The target is a flavin reductase like domain-containing protein from Pseudomonadota.

Target sequence: MGRFAGAVNVITTEEHGAPSGLIATAVCSLSFDPPSVLVCVNKTASAHDVILRRGAFAVNLLSPTLSHVANRFQTRKGSDRFEESCWAAGKTGAPLLKGAPMALDCRLSHTYDGYSHSVLIGIVEDVRLAEGDSHNSLLWQGRRYHTPIEFVELVRRPADVRVVLDEMLF

Starting minibinder sequence: SLRRRIKRAARKYKAKPGGKRAAKALAALLLEYYNADARASAMGSEKLRRESFAPIEKELNRMLKKIEQ

Modelled complex:
Amino acid sequence: MGRFAGAVNVITTEEHGAPSGLIATAVCSLSFDPPSVLVCVNKTASAHDVILRRGAFAVNLLSPTLSHVANRFQTRKGSDRFEESCWAAGKTGAPLLKGAPMALDCRLSHTYDGYSHSVLIGIVEDVRLAEGDSHNSLLWQGRRYHTPIEFVELVRRPADVRVVLDEMLF
Amino acid sequence: SLRRRIKRAARKYKAKPGGKRAAKALAALLLEYYNADARASAMGSEKLRRESFAPIEKELNRMLKKIEQ
Repeated sequence: MGRFAGAVNVITTEEHGAPSGLIATAVCSLSFDPPSVLVCVNKTASAHDVILRRGAFAVNLLSPTLSHVANRFQTRKGSDRFEESCWAAGKTGAPLLKGAPMALDCRLSHTYDGYSHSVLIGIVEDVRLAEGDSHNSLLWQGRRYHTPIEFVELVRRPADVRVVLDEMLF
Repeated sequence: SLRRRIKRAARKYKAKPGGKRAAKALAALLLEYYNADARASAMGSEKLRRESFAPIEKELNRMLKKIEQ
């Protein structure tokens, strides 16, 4: 399974002032009419039942400069994963990540049983986009984070090779 | 670039009265862009990138034409 790469997202929701979420790569567009997305959420994730009760979630695409958000989700628990300065409530109440290349504020439309996961369909209620035009997504492949790079012809000097590798690692 | 075009269009229509539905559809297309870019980058394949981006660009042009009718 190491050949598939995914853009890294944080799926977020909120109930009674308590934010909840999970890191996910199983996120894709579903339809453009209505604008909708599909997300697979592990049934054991703490946010799973919260999303079902609230009927709302956000999809927050991470850039490499926001990898500390993913790291905080891996090293902290509960609402401590949500540094207040990084998040703002969307129209649904779901936390939207400030500076995310793309944040989609969604209302839950359908839920389907996917064995270990639930398949969630969300109707996009609002969109937030980071300023500027040069944001790449954070990639997950081979159990590691990567940044996308454009193809460049490798040059023969070690310094040129190091530059390409640095771009891939950051 | 394709990413820039989609993003600018989404912002433009989000700011317009009555443009929110178009902006949301363009954001869903932007999600397709990021997923395609992730796959092409992981494979190290510019051919795959161009092949994956072609239908996204075609859909962008179709959406823009339909919105501006």

All structures here are computed, and every verdict on binding is a prediction drawn from a modelled interface, with nothing measured.

## Candidate 1: K7R

The starting design is the first reference. Its K7, in helix 1, lies against target L129 and hydrogen-bonds to the backbone of target A130 and G132. Arginine here is predicted to be very harmful. The binder can no longer be placed reliably, and since the charge is unchanged, the old contacts offer no clear explanation.

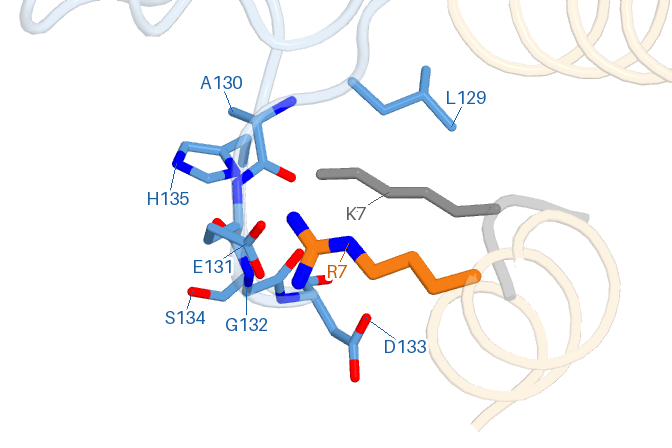
K7R laid onto the reference pose near target L129, A130 and G132, with the old side chain gray, the new one orange and target residues blue. The close-ups each come from a single predicted structure, whose polar contacts are dashed; the text follows the consensus of the predictions, so the two can differ.

## Candidate 2: R3L

Binder R3, near the start of helix 1, hydrogen-bonds to the backbone of target D133 and rests against target S134. The predicted effect of leucine is strongly negative, and the binding position becomes uncertain. A leucine side chain cannot donate a hydrogen bond, which may loosen the hold on this target loop.

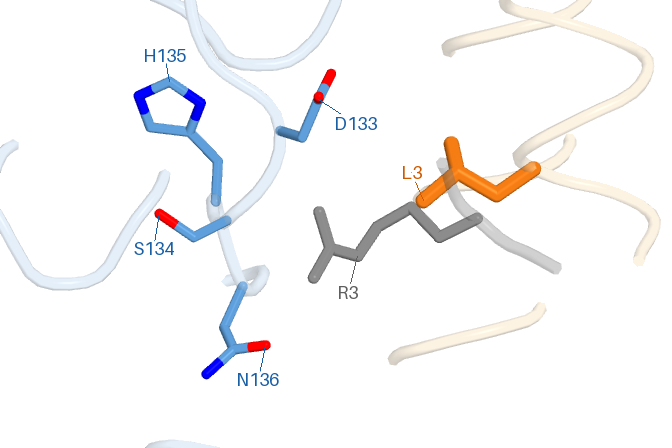
R3L overlaid on the reference pose, beside target D133, S134, H135 and N136.

## Candidate 3: R3K

Lysine now replaces the same arginine next to target D133 and S134. This edit is predicted to be very harmful and yields no dependable complex. Positive charge alone seems insufficient: the loop may need the reach and the forked hydrogen-bonding tip of arginine.

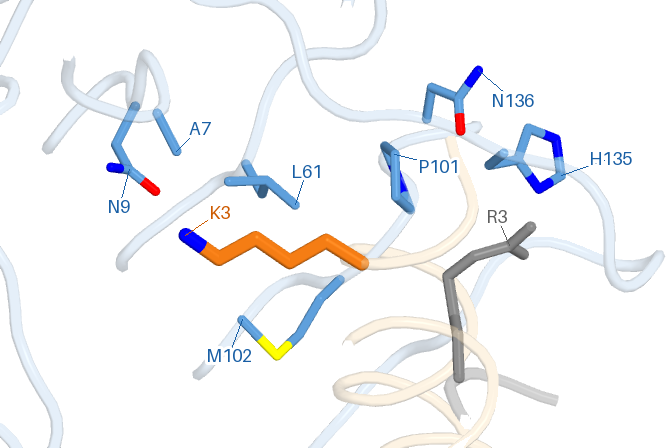
R3K placed on the reference pose, with target residues including P101, M102, H135 and N136.

## Candidate 4: R49E

This edit reverses the charge of binder R49, a helix 3 residue that only grazes target I149 and F151. The predicted effect is large and negative. No trustworthy arrangement emerges, and such faint contacts do not account for the loss.

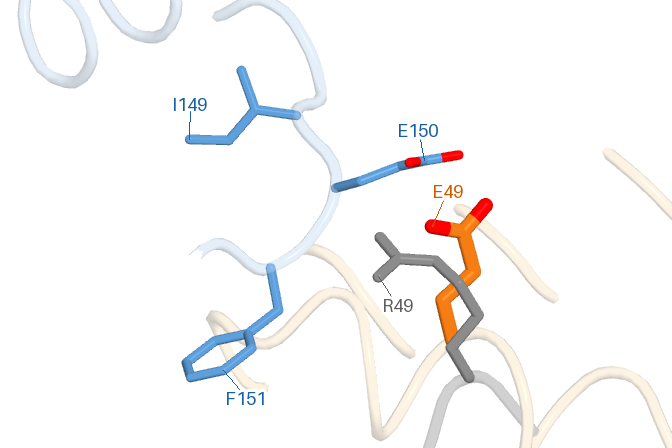
R49E superimposed on the reference pose near target I149, E150 and F151.

## Candidate 5: L31V

Binder L31, in helix 2, nestles among the target strand residues V27, C28, S29, V37 and M102. Shortening it to valine is predicted to be very harmful, with the placement left unresolved. Valine probably reaches less far into this largely nonpolar patch, and its branching close to the backbone is less suited to a helix.

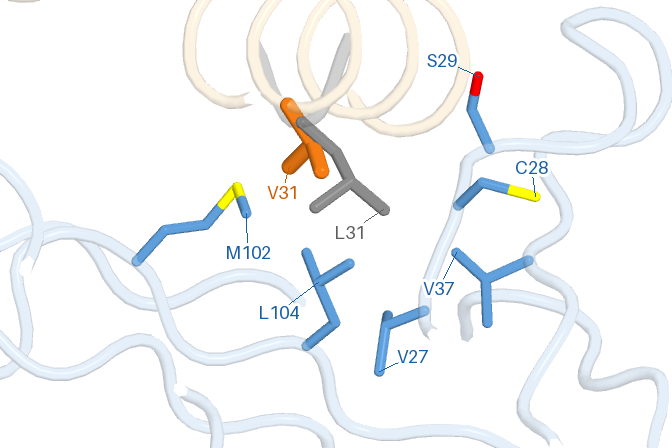
L31V laid onto the reference pose among target V27, C28, S29, V37, M102 and L104.

## Candidate 6: A38S

Further along helix 2, binder A38 sits against target G6 and L139. Serine has a strongly negative predicted effect. The modelled complex is too uncertain to give new contacts, but a hydroxyl in this close, nonpolar spot might lose its water without finding a hydrogen-bond partner.

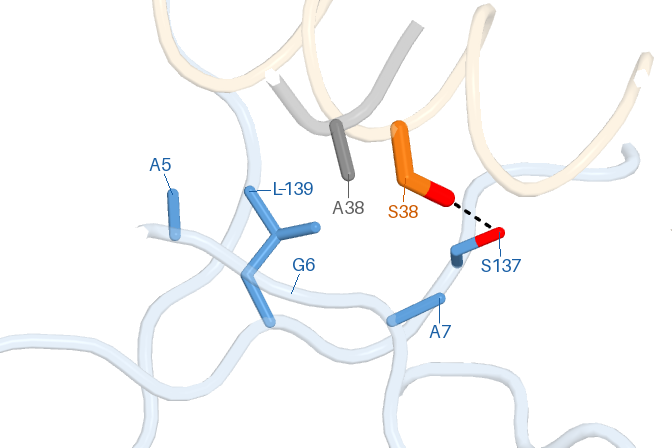
A38S with target A5, G6, A7, S137 and L139.

## Candidate 7: L31M/E59V

Methionine replaces binder L31 at the patch around target V27, V37 and M102, while valine replaces binder E59, which touches target F32 from helix 3. Together they are predicted to be very harmful, and no clear binding position results. Flexible methionine may fit the patch less well, or valine may unsettle helix 3; their shares cannot be separated.

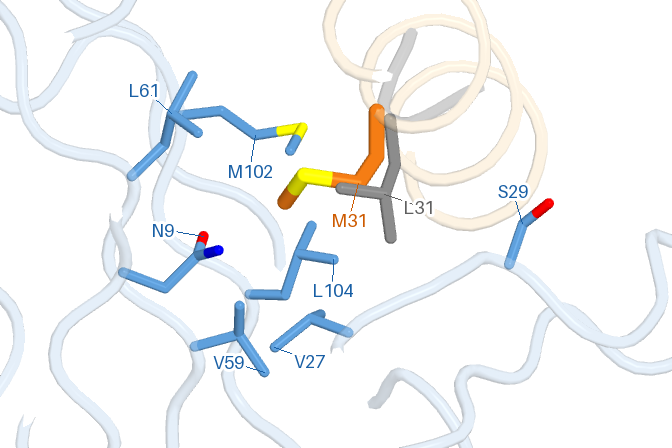
L31M overlaid on the reference pose near target V27, S29, L61 and M102.

## Candidate 8: M63F

Binder M63, in helix 3, also leans on target F32. With phenylalanine here, the predicted effect is strongly negative. The resulting geometry is unreliable, though one possibility is that a rigid ring cannot adapt to the space around target F32 as methionine does.

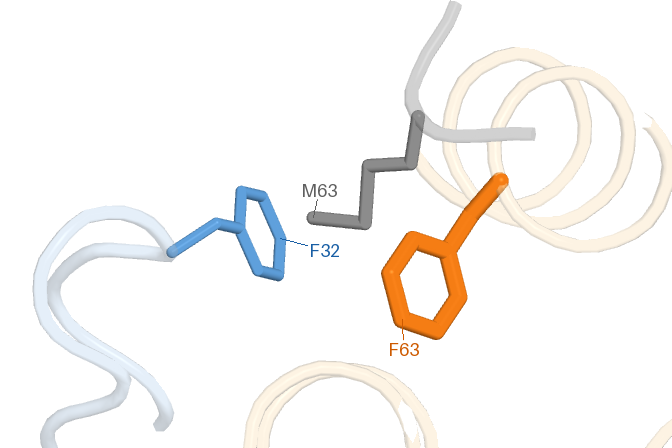
M63F beside target F32.

## Candidate 9: R8N/R49W

Both binder arginines are peripheral in the reference: R8, in helix 1, brushes target D133, and R49 brushes target I149 and F151. The pair of edits is predicted to be very harmful, leaving no credible placement. As with R49E, the binder loses R49 and becomes less positive, but the contacts explain little and either edit could be responsible.

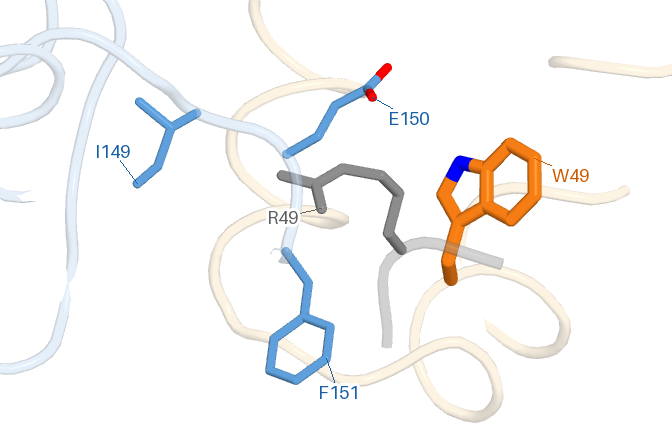
R49W placed on the reference pose beside target I149, E150 and F151.

## Candidate 10: A10F

Binder A10, in helix 1, only just reaches target L129. Swapping its methyl group for an aromatic side chain has a large negative predicted effect. The binder finds no well-defined position, plausibly because the ring is too bulky for the space beside the target.

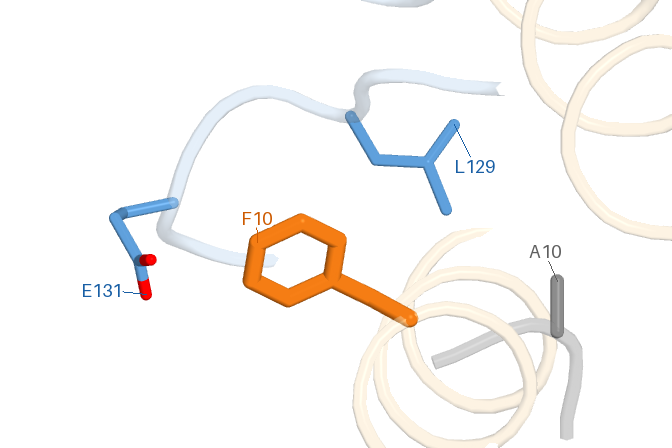
A10F superimposed on the reference pose near target L129 and E131.

## Candidate 11: A10V

Valine takes the place of the same alanine, at the edge of contact with target L129. It is predicted to be very helpful, and this candidate becomes the reference. Binder V10 now sits firmly against target L129, although binder K7 loses its hydrogen bond to the backbone of target A130. A modest nonpolar addition seems to fill a gap that alanine leaves open and phenylalanine overfills.

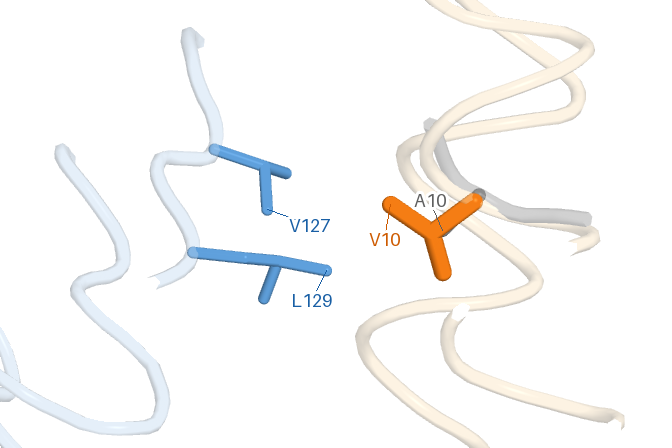
A10V with target V127 and L129.

## Candidate 12: K7M/S41P

In the new reference, binder K7 touches target L129 and hydrogen-bonds to the backbone of target G132, while binder S41, in helix 2, meets target P148. The predicted effect of replacing both is strongly negative, with no reliable complex. Proline lacks the backbone NH that a helix uses, making it a natural suspect, but methionine also gives up a hydrogen bond and neither edit is tested alone.

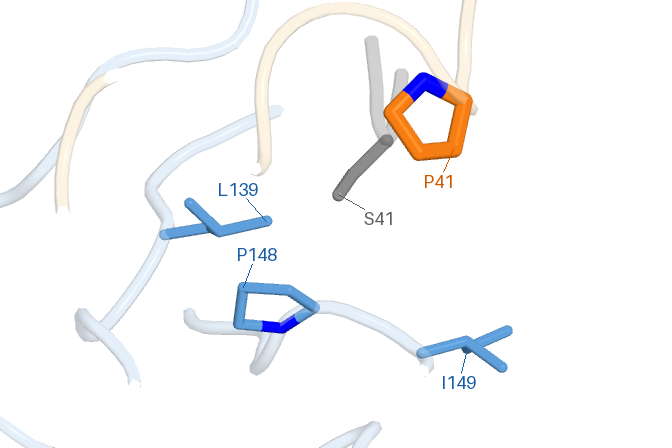
S41P laid onto the reference pose near target L139, P148 and I149.

## Candidate 13: D37F

Binder D37, in helix 2, makes only glancing contact with target P148. Phenylalanine is predicted to be very harmful here, and the binder's position is left in doubt. The ring may crowd the edge of the interface, though the contacts do not establish a cause.

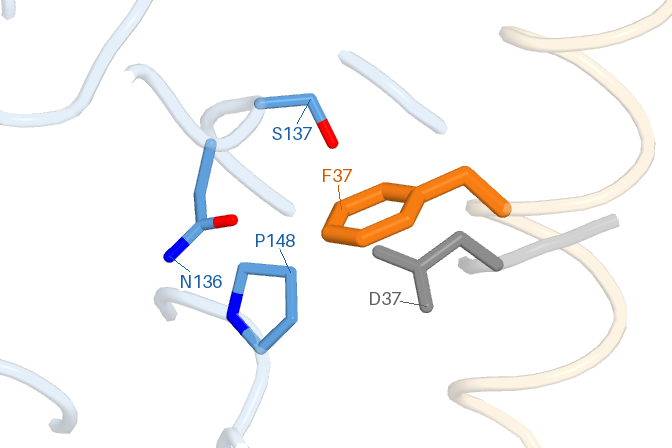
D37F overlaid on the reference pose beside target N136, S137 and P148.

## Candidate 14: R3E

Binder R3 now hydrogen-bonds to target N136 and to the backbone of target D133 and H135. Reversing its charge has a strongly negative predicted effect, and the complex loses definition. Glutamate cannot donate to backbone carbonyls and may be repelled by target D133. Taken with leucine and lysine, it suggests a specific preference for arginine.

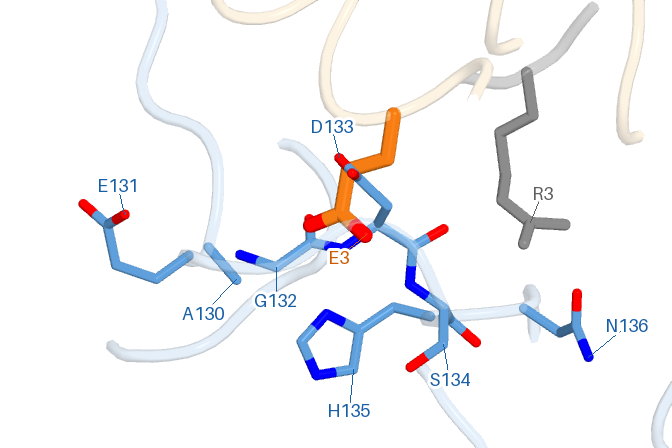
R3E placed on the reference pose along the target loop from A130 to N136.

## Candidate 15: K7R/E32R

Binder K7 contacts target L129 and G132, while binder E32, in helix 2, hydrogen-bonds to target S29 and lies against both it and target F32. Arginine at both positions is predicted to be helpful, and the pair joins A10V in the reference.

Binder R7 hydrogen-bonds to the backbone of target P101, A130 and G132, and fits against target P101, L129, D133 and H135. Binder R32 keeps the hydrogen bond to target S29 and the contact with target F32. Elsewhere, binder R8 gains a salt bridge to target D133, and target L129 gains contact with binder L30 while losing binder R11.

The richer loop contacts may contribute, yet K7R alone is predicted to be very harmful in the starting design. Its effect evidently depends on binder V10, R32 or both, so neither new edit can take sole credit.

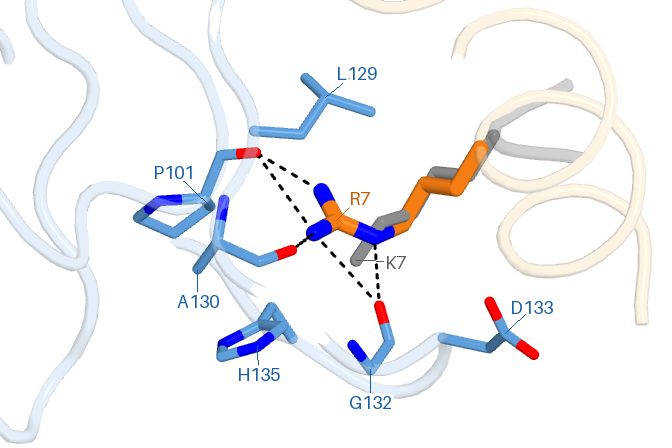
K7R among target P101, L129, A130, G132, D133 and H135.

## Candidate 16: R7K/A25I

Binder R7, which links target P101 with the loop around target G132, returns to lysine. Binder A25, in helix 2 and scarcely in contact with target F32 and P35, becomes isoleucine. The combination is predicted to be harmless, with no clear gain, so the reference stays.

Binder K7 retains only the contact with target L129 and the backbone bond to target G132, while binder I25 settles against target F32 and P35. Among other shifts, the backbone of binder A28 gains a hydrogen bond to target S29, and binder R3 and K24 lose theirs to the backbone of target H135 and E125. Gains and losses may cancel, or arginine at position 7 may matter less than its contacts suggest.

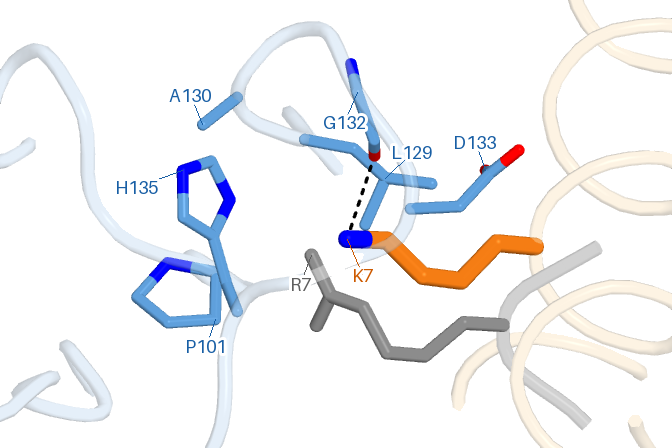
R7K with target P101, L129, A130, G132, D133 and H135.

## Candidate 17: R4H/R7V

Histidine replaces binder R4, which rests on target D133 from helix 1, and valine replaces binder R7, with its backbone bonds to target P101, A130 and G132. The predicted effect is roughly neutral, and neither edit is kept. Binder H4 still meets target D133, but V7 only skims the loop, and binder L30 loses target L129. Unless histidine compensates, the R7 hydrogen bonds appear dispensable in this background.

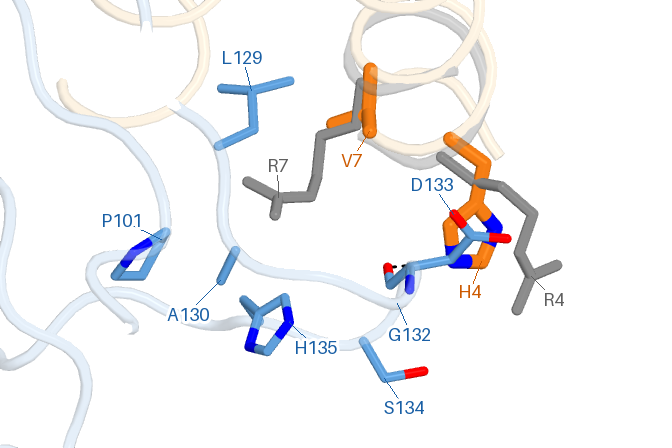
R4H/R7V near target P101, L129, G132, D133 and S134.

## Candidate 18: R8H/A42W

Binder R8 forms a salt bridge with target D133. Binder A42, in helix 2, touches target A5 and hydrogen-bonds through its backbone to target Q141. Changing both is predicted to be harmless but no improvement, leaving the reference as it is.

Binder H8 has no lasting target contact, whereas W42 lies against target A5 and Q141. Binder V10 picks up target V127 and binder Y34 picks up target M102, while binder R7 stops pressing against target P101, D133 and H135. Added nonpolar contact may offset the lost salt bridge.

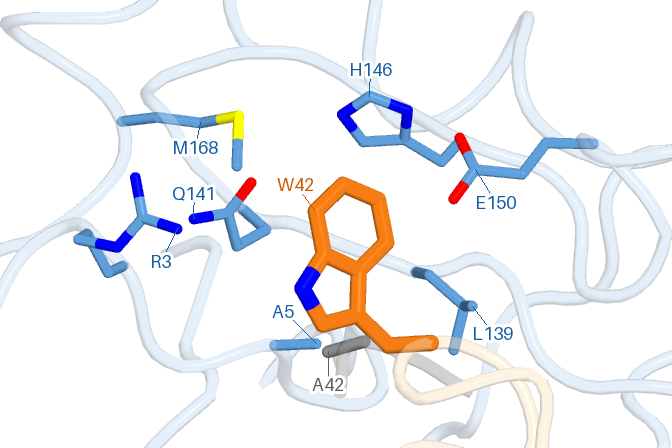
A42W with target residues including A5, L139, Q141 and H146.

## Candidate 19: K24A

Binder K24, in helix 2, runs along target P35, V124 and E125 and hydrogen-bonds to the backbone of that glutamate. Trimming it to alanine is predicted to be helpful, and the edit enters the reference.

Binder A24 still touches target P35 and V124, but gives up target E125. Binder A25 gains contact with target P35 and binder V10 with target V127, while binder R7 keeps only its hydrogen bond at target P101. A small, helix-favoring side chain may let the binder seat more closely, outweighing the lost bond.

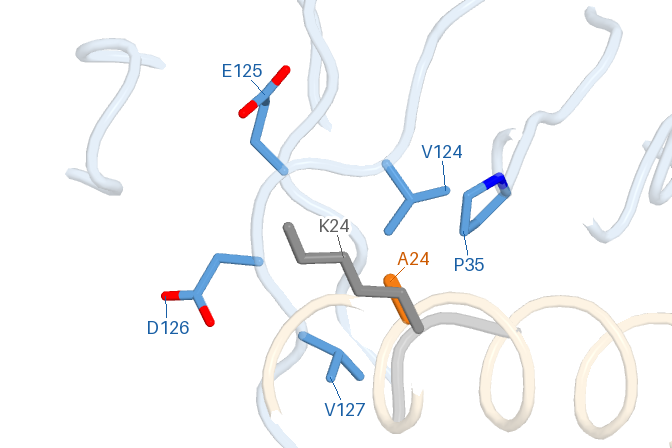
K24A beside target P35, V124, E125, D126 and V127.

## Final design

Candidate 19 is the best overall. It carries K7R/A10V/K24A/E32R, whose combined predicted effect relative to the start is strongly positive, and its interface is modelled with confidence.

Final sequence: SLRRRIRRAVRKYKAKPGGKRAAAALAALLLRYYNADARASAMGSEKLRRESFAPIEKELNRMLKKIEQ

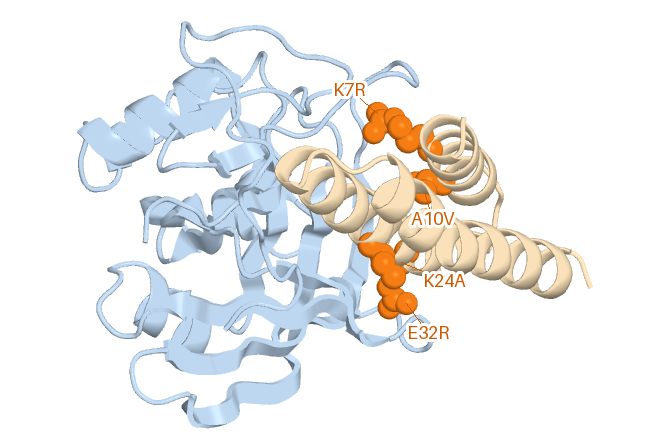
The whole final complex, with the target pale blue, the binder pale orange and the side chains that differ from the start as orange spheres.

## What the predictions favor

Along helix 1, the predictions favor positively charged hydrogen-bond donors facing the target loop from A130 to N136. Binder R3 is preferred over leucine, lysine and glutamate, and binder R8 and R11 pair with target D133. Position 7 depends on context, accepting lysine or valine in paired edits once V10 and R32 are present. The clearest single gain comes at binder position 10, where a compact nonpolar valine meets target L129 and V127.

Along helix 2, they favor leucine at binder position 31 against the target strands, and alanine at positions 24 and 38, facing target P35 and G6 respectively. Binder R32, Y34 and N35 add hydrogen bonds, while binder A25, A28, L29, R32, E59 and M63 surround target F32. Several of these roles rest on modelled contacts alone.

The predictions argue against phenylalanine at binder positions 10, 37 and 63, valine at 31, serine at 38 and, less certainly, proline at 41. They also favor keeping binder R49, despite how little of the target it touches.